# Shaping a minibinder against a DjlA-like domain

The target is a Hyphomicrobiales protein annotated as containing a co-chaperone DjlA N-terminal domain.

Target sequence: MFNALKKFLADLRSEPETVRHFEASDQRLAEAALMFHVVAADGVVDDGERAHMETILSSHFDLSVEETKLLIEDAHLADMEAIDLYGFTSVLKQNLEEDERVTIVEHMWEMVYADGIVHELEDNIVWRVAELLGVSQRQRMILKQRVRRRQEREQQEEAT

Starting binder: SEEERRTLEAIYRRAREMKEEVKALLIRDLRRGEDDTPEGRARWRLHRLLFRLMKFIRKLLAQ

The predicted pose of the binder on its target:
């Protein structure tokens, strides 16, 4: 057991060599990286969360299944290197109108509330992203409350 | 061995405590807009490292 742990600790200094498929300035990567970051913030991205993210991204950007996989792989690499919230939100602000940026924030809240449990770290990530995207504090409060009520209604309907 | 198992469990518990402490600092950084500082980025890397360590130890203990 300790020899395996020792090897694991030694391997932490190594950075894998990987091929990037999307440019850092690509707005599709910016959105995917933000979504991946909030979903992965407290650990494991389960199959349900991955499938939900794939659906949103493929539908939003009209991507093939393979392109969506590559996009999420690049988003995962960005998360491993420590996410650049300023960089990604700057890309989105340059390419999107206010209502489009509000929609991104709403979708991130939906990911946070998907299991009906409030995860404090993820919640704070979405607040920070919304601030950087220029979504007003009033709009953030309205969006969060709207998503929470929607999720509570869906949970109640499934229970009955 | 039994002694090795107990030691790994102790390391896991300490790593979990550290992860919760670092998580609180990450939340503070986000609320202050200090996540994009050298210190904020280092705390993110530590949080990721602690999670990977805990997952690896749990895998060893399951054998």
């Amino acid at each position: 057991m300790f020899n395996a742990l020792k090897k694991f600790l030694a391997d932490l200094r190594s950075e894998p060599e990987t091929v990037r498929h999307f440019e850092a300035s690509d707005q599709r990567l910016a959105e995917a990286a933000l979504m991946f970051h909030v979903v992965a913030a407290d650990g494991v991205v389960d199959d349900g969360e991955r499938a939900h993210m794939e659906t949103i991204l493929s539908s939003h950007f009209d991507l093939s299944v393979e392109e969506t996989k590559l996009l999420i792989e690049d988003a995962h690499l960005a998360d491993m290197e420590a996410i650049d919230l300023y960089g990604f939100t700057s890309v989105l602000k340059q390419n999107l109108e206010e209502d489009e940026r509000v929609t991104i924030v709403e979708h991130m809240w939906e990911m946070v509330y998907a299991d009906g449990i409030v995860h404090e770290l993820e919640d704070n990530i979405v607040w920070r992203v919304a601030e950087l995207l220029g979504v007003s504090q009033r709009q953030r409060m309205i969006l969060k409350q709207r998503v929470r009520r929607r999720q509570e209604r869906e949970q109640q309907e499934e229970a009955t | 061995s039994e002694e090795e198992r107990r030691t790994l469990e102790a390391i896991y518990r300490r790593a979990r405590e550290m992860k919760e402490e670092v998580k609180a600092l990450l939340i503070r950084d986000l609320r202050r807009g200090e996540d994009d500082t050298p210190e904020g980025r280092a705390r993110w890397r530590l949080h990721r490292l602690l999670f990977r360590l805990m997952k690896f130890i749990r895998k060893l203990l399951a054998q």

The site includes the target's greasy N-terminal stretch (Met1 to Leu12), a loop around Asp42, the region from Asp79 to Leu85, and a helical face running from Glu120 to Arg128. The binder has 63 residues, with two helices joined by a loop. Each round changes the running best, initially the starting binder, and is compared with it. All structures and outcomes come from computation, not laboratory measurement.

## Round 1: L30I

L30I underperforms in silico. Near the end of the binder's first helix, Leu30 packs against target Asn124, Ile125 and Arg128. Isoleucine loses Ile125, and the salt bridge from binder Lys19 to target Asp42 also disappears. Branching closer to the backbone may suit this spot poorly.

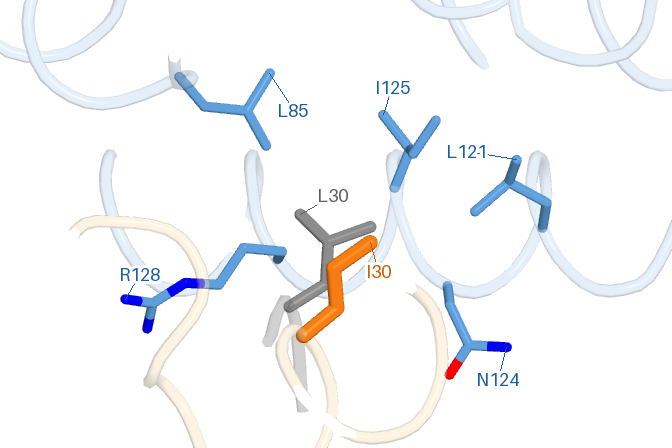
L30I beside target Asn124, Ile125 and Arg128, with the old side chain gray, the new one orange and target residues blue. The close-ups each come from a single predicted structure, whose polar contacts are dashed; the description keeps to bonds found in a majority of the models.

## Round 2: I27T

With I27T, the design is far less likely to bind, by the model. Binder Ile27, in the first helix, lies against target Glu120 and Leu121. The smaller, polar threonine plausibly covers that surface less well, but the variant yields no reliable pose to inspect.

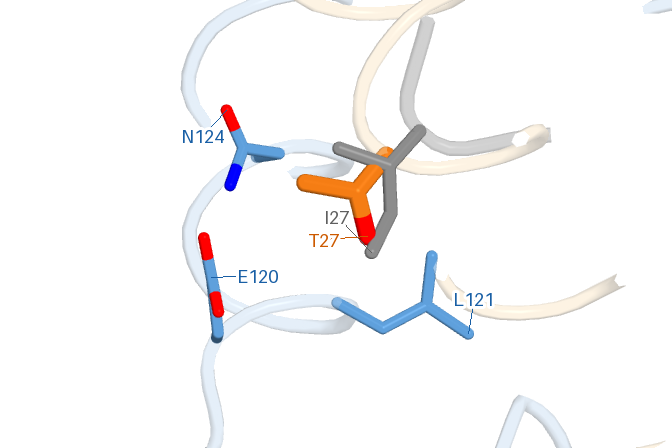
I27T with target Glu120, Leu121 and Asn124.

## Round 3: E4Q+D36E+R41S

E4Q+D36E+R41S makes little difference in silico. Binder residue 4 shifts from target Phe2 to Met1. In the binder's loop, residue 36 trades target Tyr86 for Asp84 and a salt bridge to Arg128, while Ser41 hydrogen-bonds to the backbone of target Ile83. Lost packing on the target's N-terminus may offset these gains.

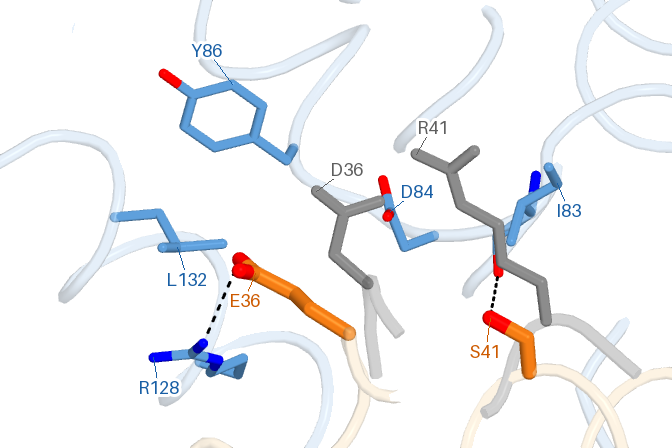
D36E and R41S with target Ile83, Asp84, Tyr86 and Arg128.

## Round 4: L30F

L30F is less likely to bind, by the model. The ring keeps leucine's partners and adds target Ile83, Leu85 and Leu121, while binder Trp44 moves from target Leu121 to Ala41. The extra bulk may crowd its neighbor: touching more of the target need not mean fitting it better.

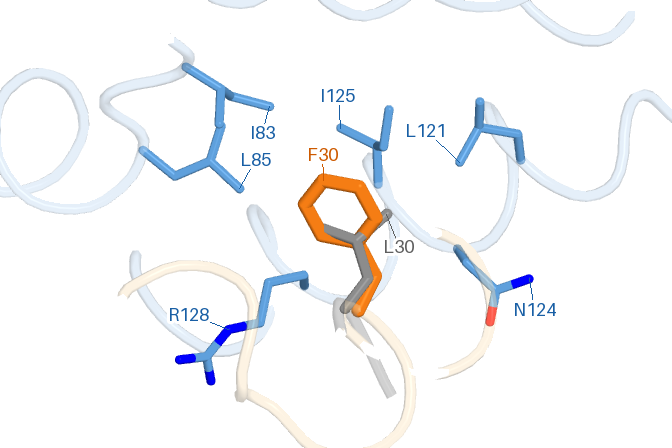
L30F among target Ile83, Leu85, Leu121, Asn124, Ile125 and Arg128.

## Round 5: T7V+L8V+G33I

T7V+L8V+G33I underperforms badly in silico, and the model cannot place it with confidence. In the running best, binder Thr7 and Leu8 rest on the target's N-terminus, and the backbone of loop residue Gly33 hydrogen-bonds to target Arg128. Glycine permits backbone angles that isoleucine resists, so loop strain is one possibility, though no change is isolated.

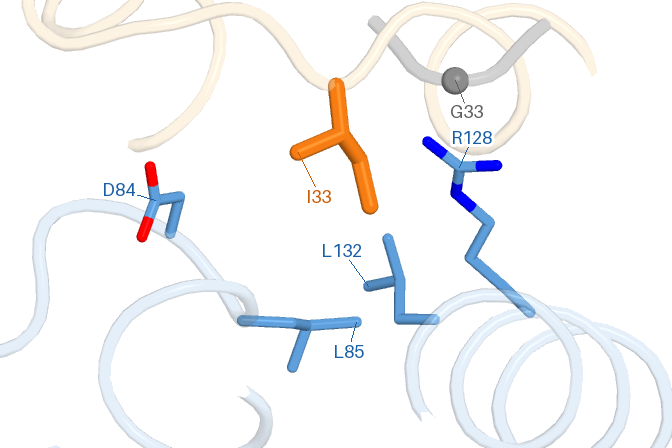
G33I near target Asp84, Leu85 and Arg128.

## Round 6: R16K+H47Y

R16K+H47Y performs about as well in silico as the running best. Binder residue 16 stays off the interface. In the second helix, Tyr47 keeps histidine's hydrogen bond to the target's Ala41 backbone, adds one to Asp42 and packs on Leu121. Binder Lys19 loses its bridge to Asp42, so this may be an exchange of partners.

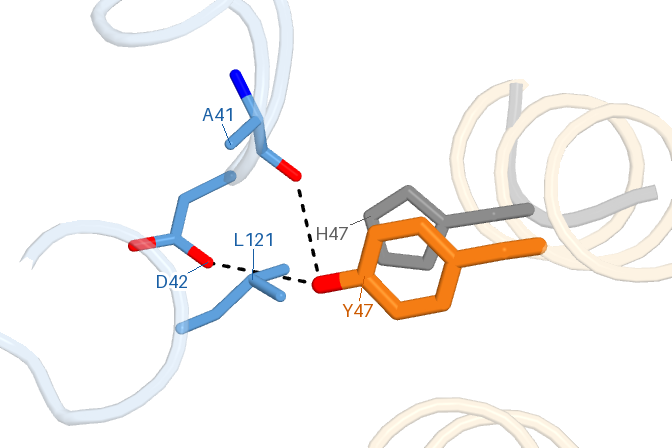
H47Y with target Ala41, Asp42 and Leu121.

## Round 7: R31E

R31E leaves the design less likely to bind, by the model. From the first helix, binder Arg31 forms a salt bridge with target Glu120 and a hydrogen bond with Asn124. Glutamate makes neither and only grazes Asn124. Putting a negative charge near Glu120 probably adds repulsion to the loss.

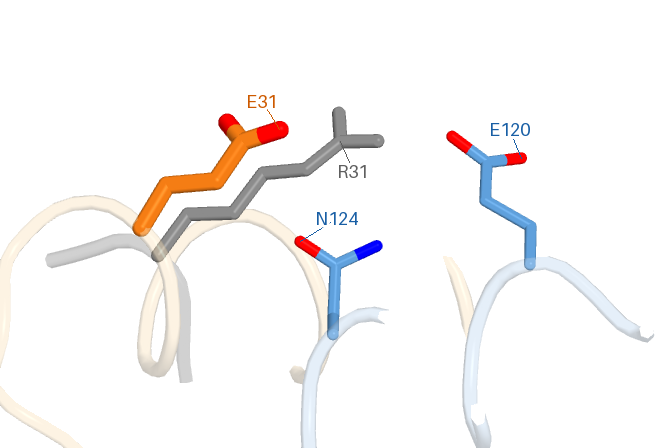
R31E with target Glu120 and Asn124.

## Round 8: L8I

For L8I, the prediction hardly moves. Both side chains pack on target Met1 and Phe2 from early in the first helix, suggesting that this patch accepts either hydrophobic shape.

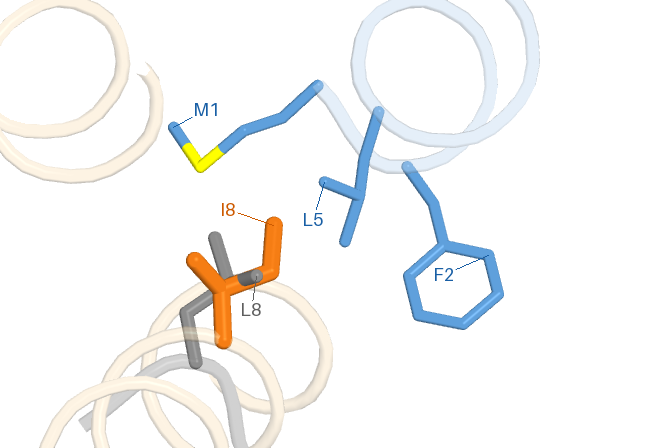
L8I with target Met1, Phe2 and Leu5.

## Round 9: T7I+D36R+H47Y

T7I+D36R+H47Y comes out level in silico. Binder residue 7 still touches target Phe2, Arg36 gains a salt bridge to target Asp84, and Tyr47 repeats its round 6 contacts. Possibly in compensation, binder Lys19, Gly33 and Trp44 lose their links to target Asp42, Arg128 and Ile125, respectively.

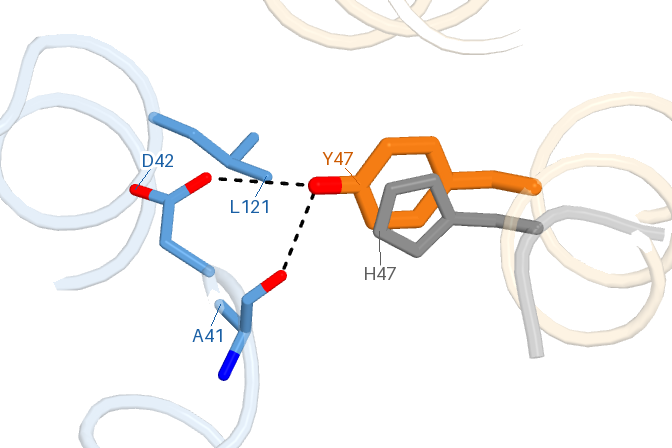
H47Y beside target Ala41, Asp42 and Leu121.

## Round 10: K19D+L26A

K19D+L26A is about as likely to bind as the running best, by the model. Both sit in the first helix. Reversing the charge at binder position 19 removes the bridge to target Asp42, and Ala26 gives up a marginal touch on target Leu121. Neither contact appears essential, so not all salt bridges seem to count equally.

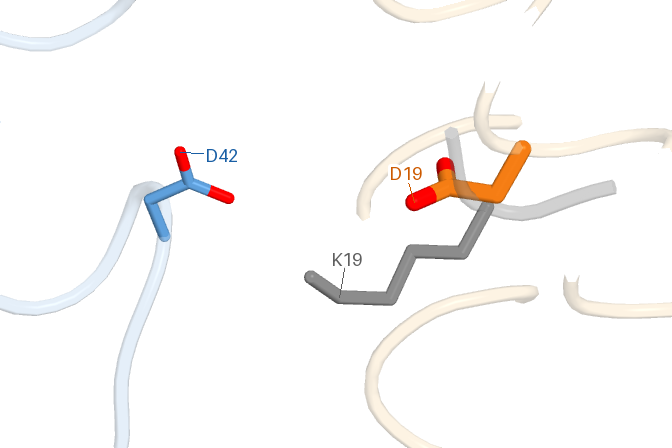
K19D with target Asp42.

## Round 11: F51L

F51L outperforms in silico and becomes the running best. In the second helix, binder Phe51 lies over target Gly43 and Val44, whereas leucine rests on Asp42. A smaller side chain may settle more easily against this loop, although the contacts alone do not explain the gain.

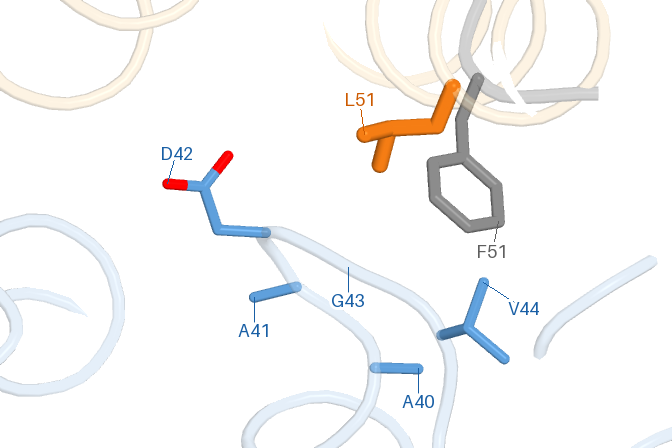
F51L against the target loop from Ala40 to Val44.

## Round 12: I27L+L51F

By the model, I27L+L51F is much less likely to bind. Binder Leu27 keeps target Glu120 and Leu121 and adds Asn124, while Phe51 touches target Asp42 and Gly43. Undoing round 11 should cost something, but the larger drop suggests that position 27 also prefers isoleucine's shape. The contacts show no obvious defect.

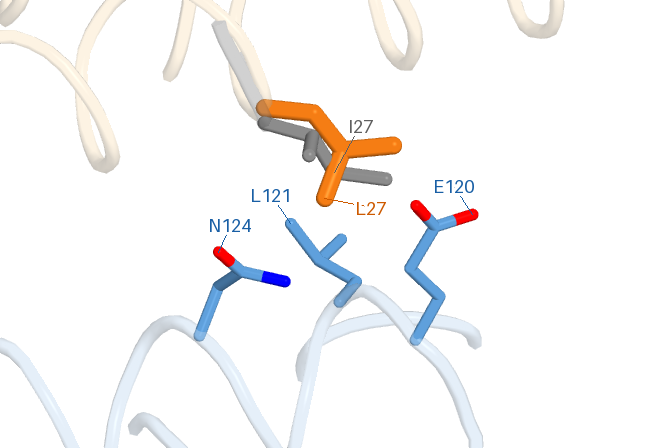
I27L with target Glu120, Leu121 and Asn124.

## Round 13: L30M+R48Y

L30M+R48Y brings no clear change in silico. Binder Met30 retains target Asn124, Ile125 and Arg128, perhaps because its flexible chain can mimic leucine. In the second helix, Tyr48 keeps arginine's hydrogen bond to target His37 and replaces the salt bridge to Asp79 with a hydrogen bond and packing.

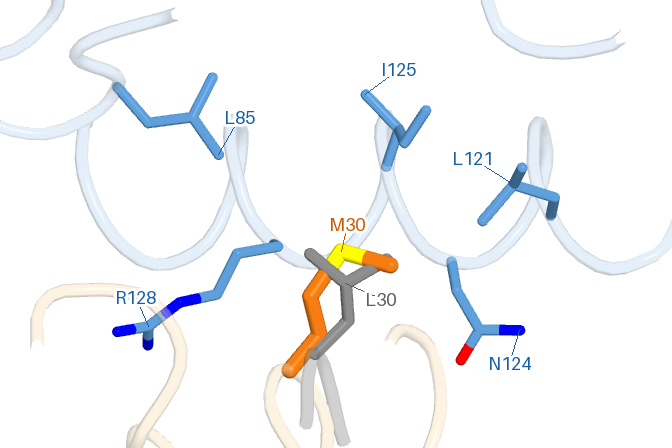
L30M with target Asn124, Ile125 and Arg128.

## Round 14: R31Y+G33E

R31Y+G33E heavily underperforms in silico, with no dependable pose. It removes both the arginine that pairs with target Glu120 and the glycine whose backbone meets target Arg128. Rounds 5 and 7 make either loss a plausible cause.

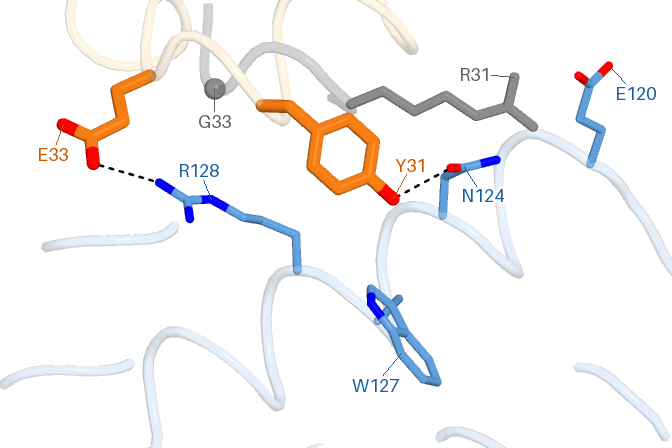
R31Y and G33E near target Glu120, Asn124, Trp127 and Arg128.

## Round 15: H47Y+I57A

H47Y+I57A is more likely to bind, by the model, and is carried forward. Binder Tyr47 again adds target Asp42 and Leu121 to its Ala41 backbone bond, while position 57, in the second helix, has no lasting target contact before or after. Since designs with Tyr47 were level earlier, the gain could reflect Ala57, the Leu51 now present, or their combination with the tyrosine.

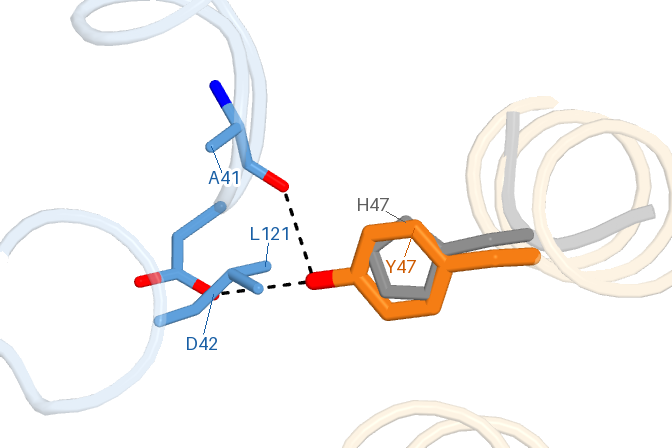
H47Y alongside target Ala41, Asp42 and Leu121.

## Round 16: T7I+M54R

With T7I+M54R, the design holds steady in silico. Binder position 7 is now off the interface with either side chain. Arg54 reaches from the second helix to hydrogen-bond with the backbone of target Asp42, but the new bond brings no evident benefit.

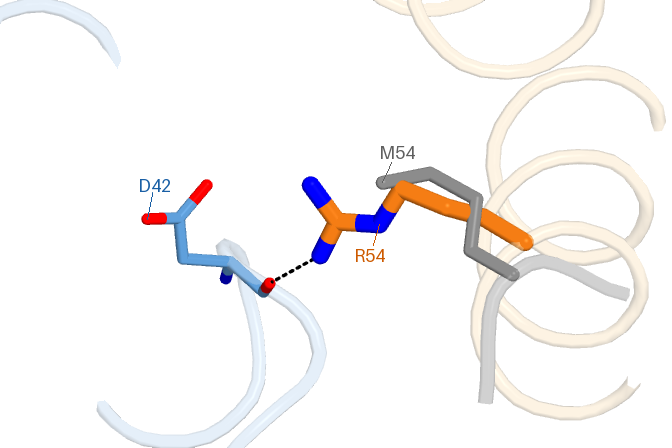
M54R with target Asp42.

## Round 17: E4M+T7I+L26V

E4M+T7I+L26V outperforms the running best in silico and replaces it. All three lie in the first helix. Binder Met4 packs on target Met1 as glutamate did, perhaps offering a better hydrophobic match. Ile7 remains off the target, and Val26, like leucine, only brushes target Leu121. Elsewhere, binder Ile27 gains target Asn124 and binder Leu51 regains target Asp42, while binder Arg48 loses its bond to target His37. No single change can be credited.

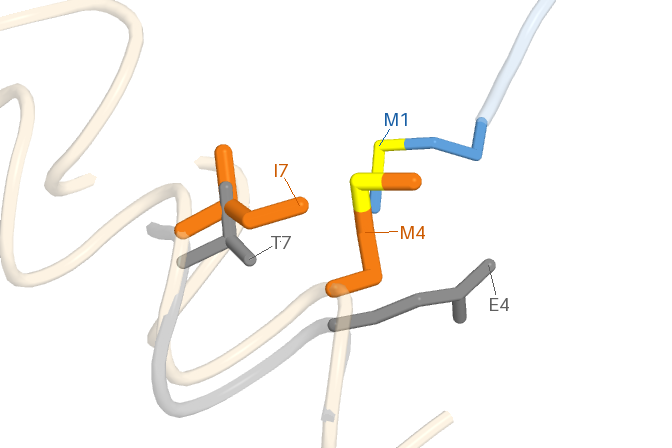
E4M and T7I near target Met1.

## What the predictions favor

The overall best design carries E4M+T7I+L26V+H47Y+F51L+I57A. It has a confidently modelled interface and is predicted to be far more likely to bind than the starting binder.

Final binder: SEEMRRILEAIYRRAREMKEEVKALVIRDLRRGEDDTPEGRARWRLYRLLLRLMKFARKLLAQ

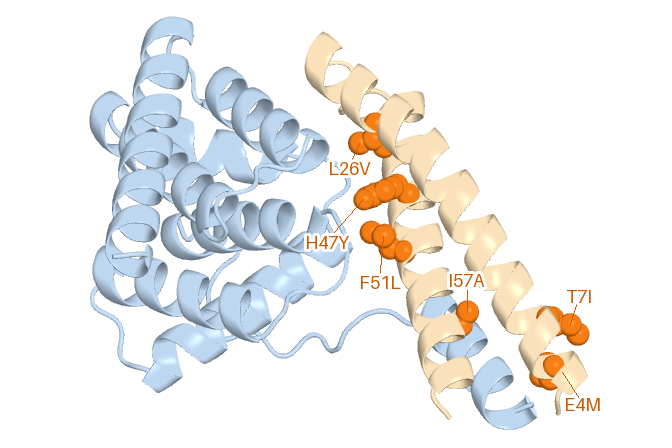
The final complex, with the target pale blue, the binder pale orange and side chains that differ from the start as orange spheres.

Against the target's Glu120 to Arg128 face, the predictions favor binder Ile27, a leucine or possibly methionine at 30, and a positively charged Arg31 opposite Glu120. Keeping Gly33 in the binder's loop looks prudent, although it is never changed alone.

At the target's Asp42 loop, they favor leucine over phenylalanine at binder position 51 and, in the right company, Tyr47, which offers both a hydrogen-bonding tip and a ring for target Leu121. Binder Lys23 keeps its salt bridge to Asp42 but is untested. Target Asp79 accepts either arginine or tyrosine at binder position 48.

The target's N-terminal stretch is met by hydrophobic side chains: binder Met4, Leu8 and Leu60 on Met1, with the untested Leu49, Leu53 and Phe56 along the following helix.

The predictions argue against threonine or probably leucine at binder position 27, isoleucine or phenylalanine at 30, and a negative charge at 31. They give little reason to add contacts for their own sake.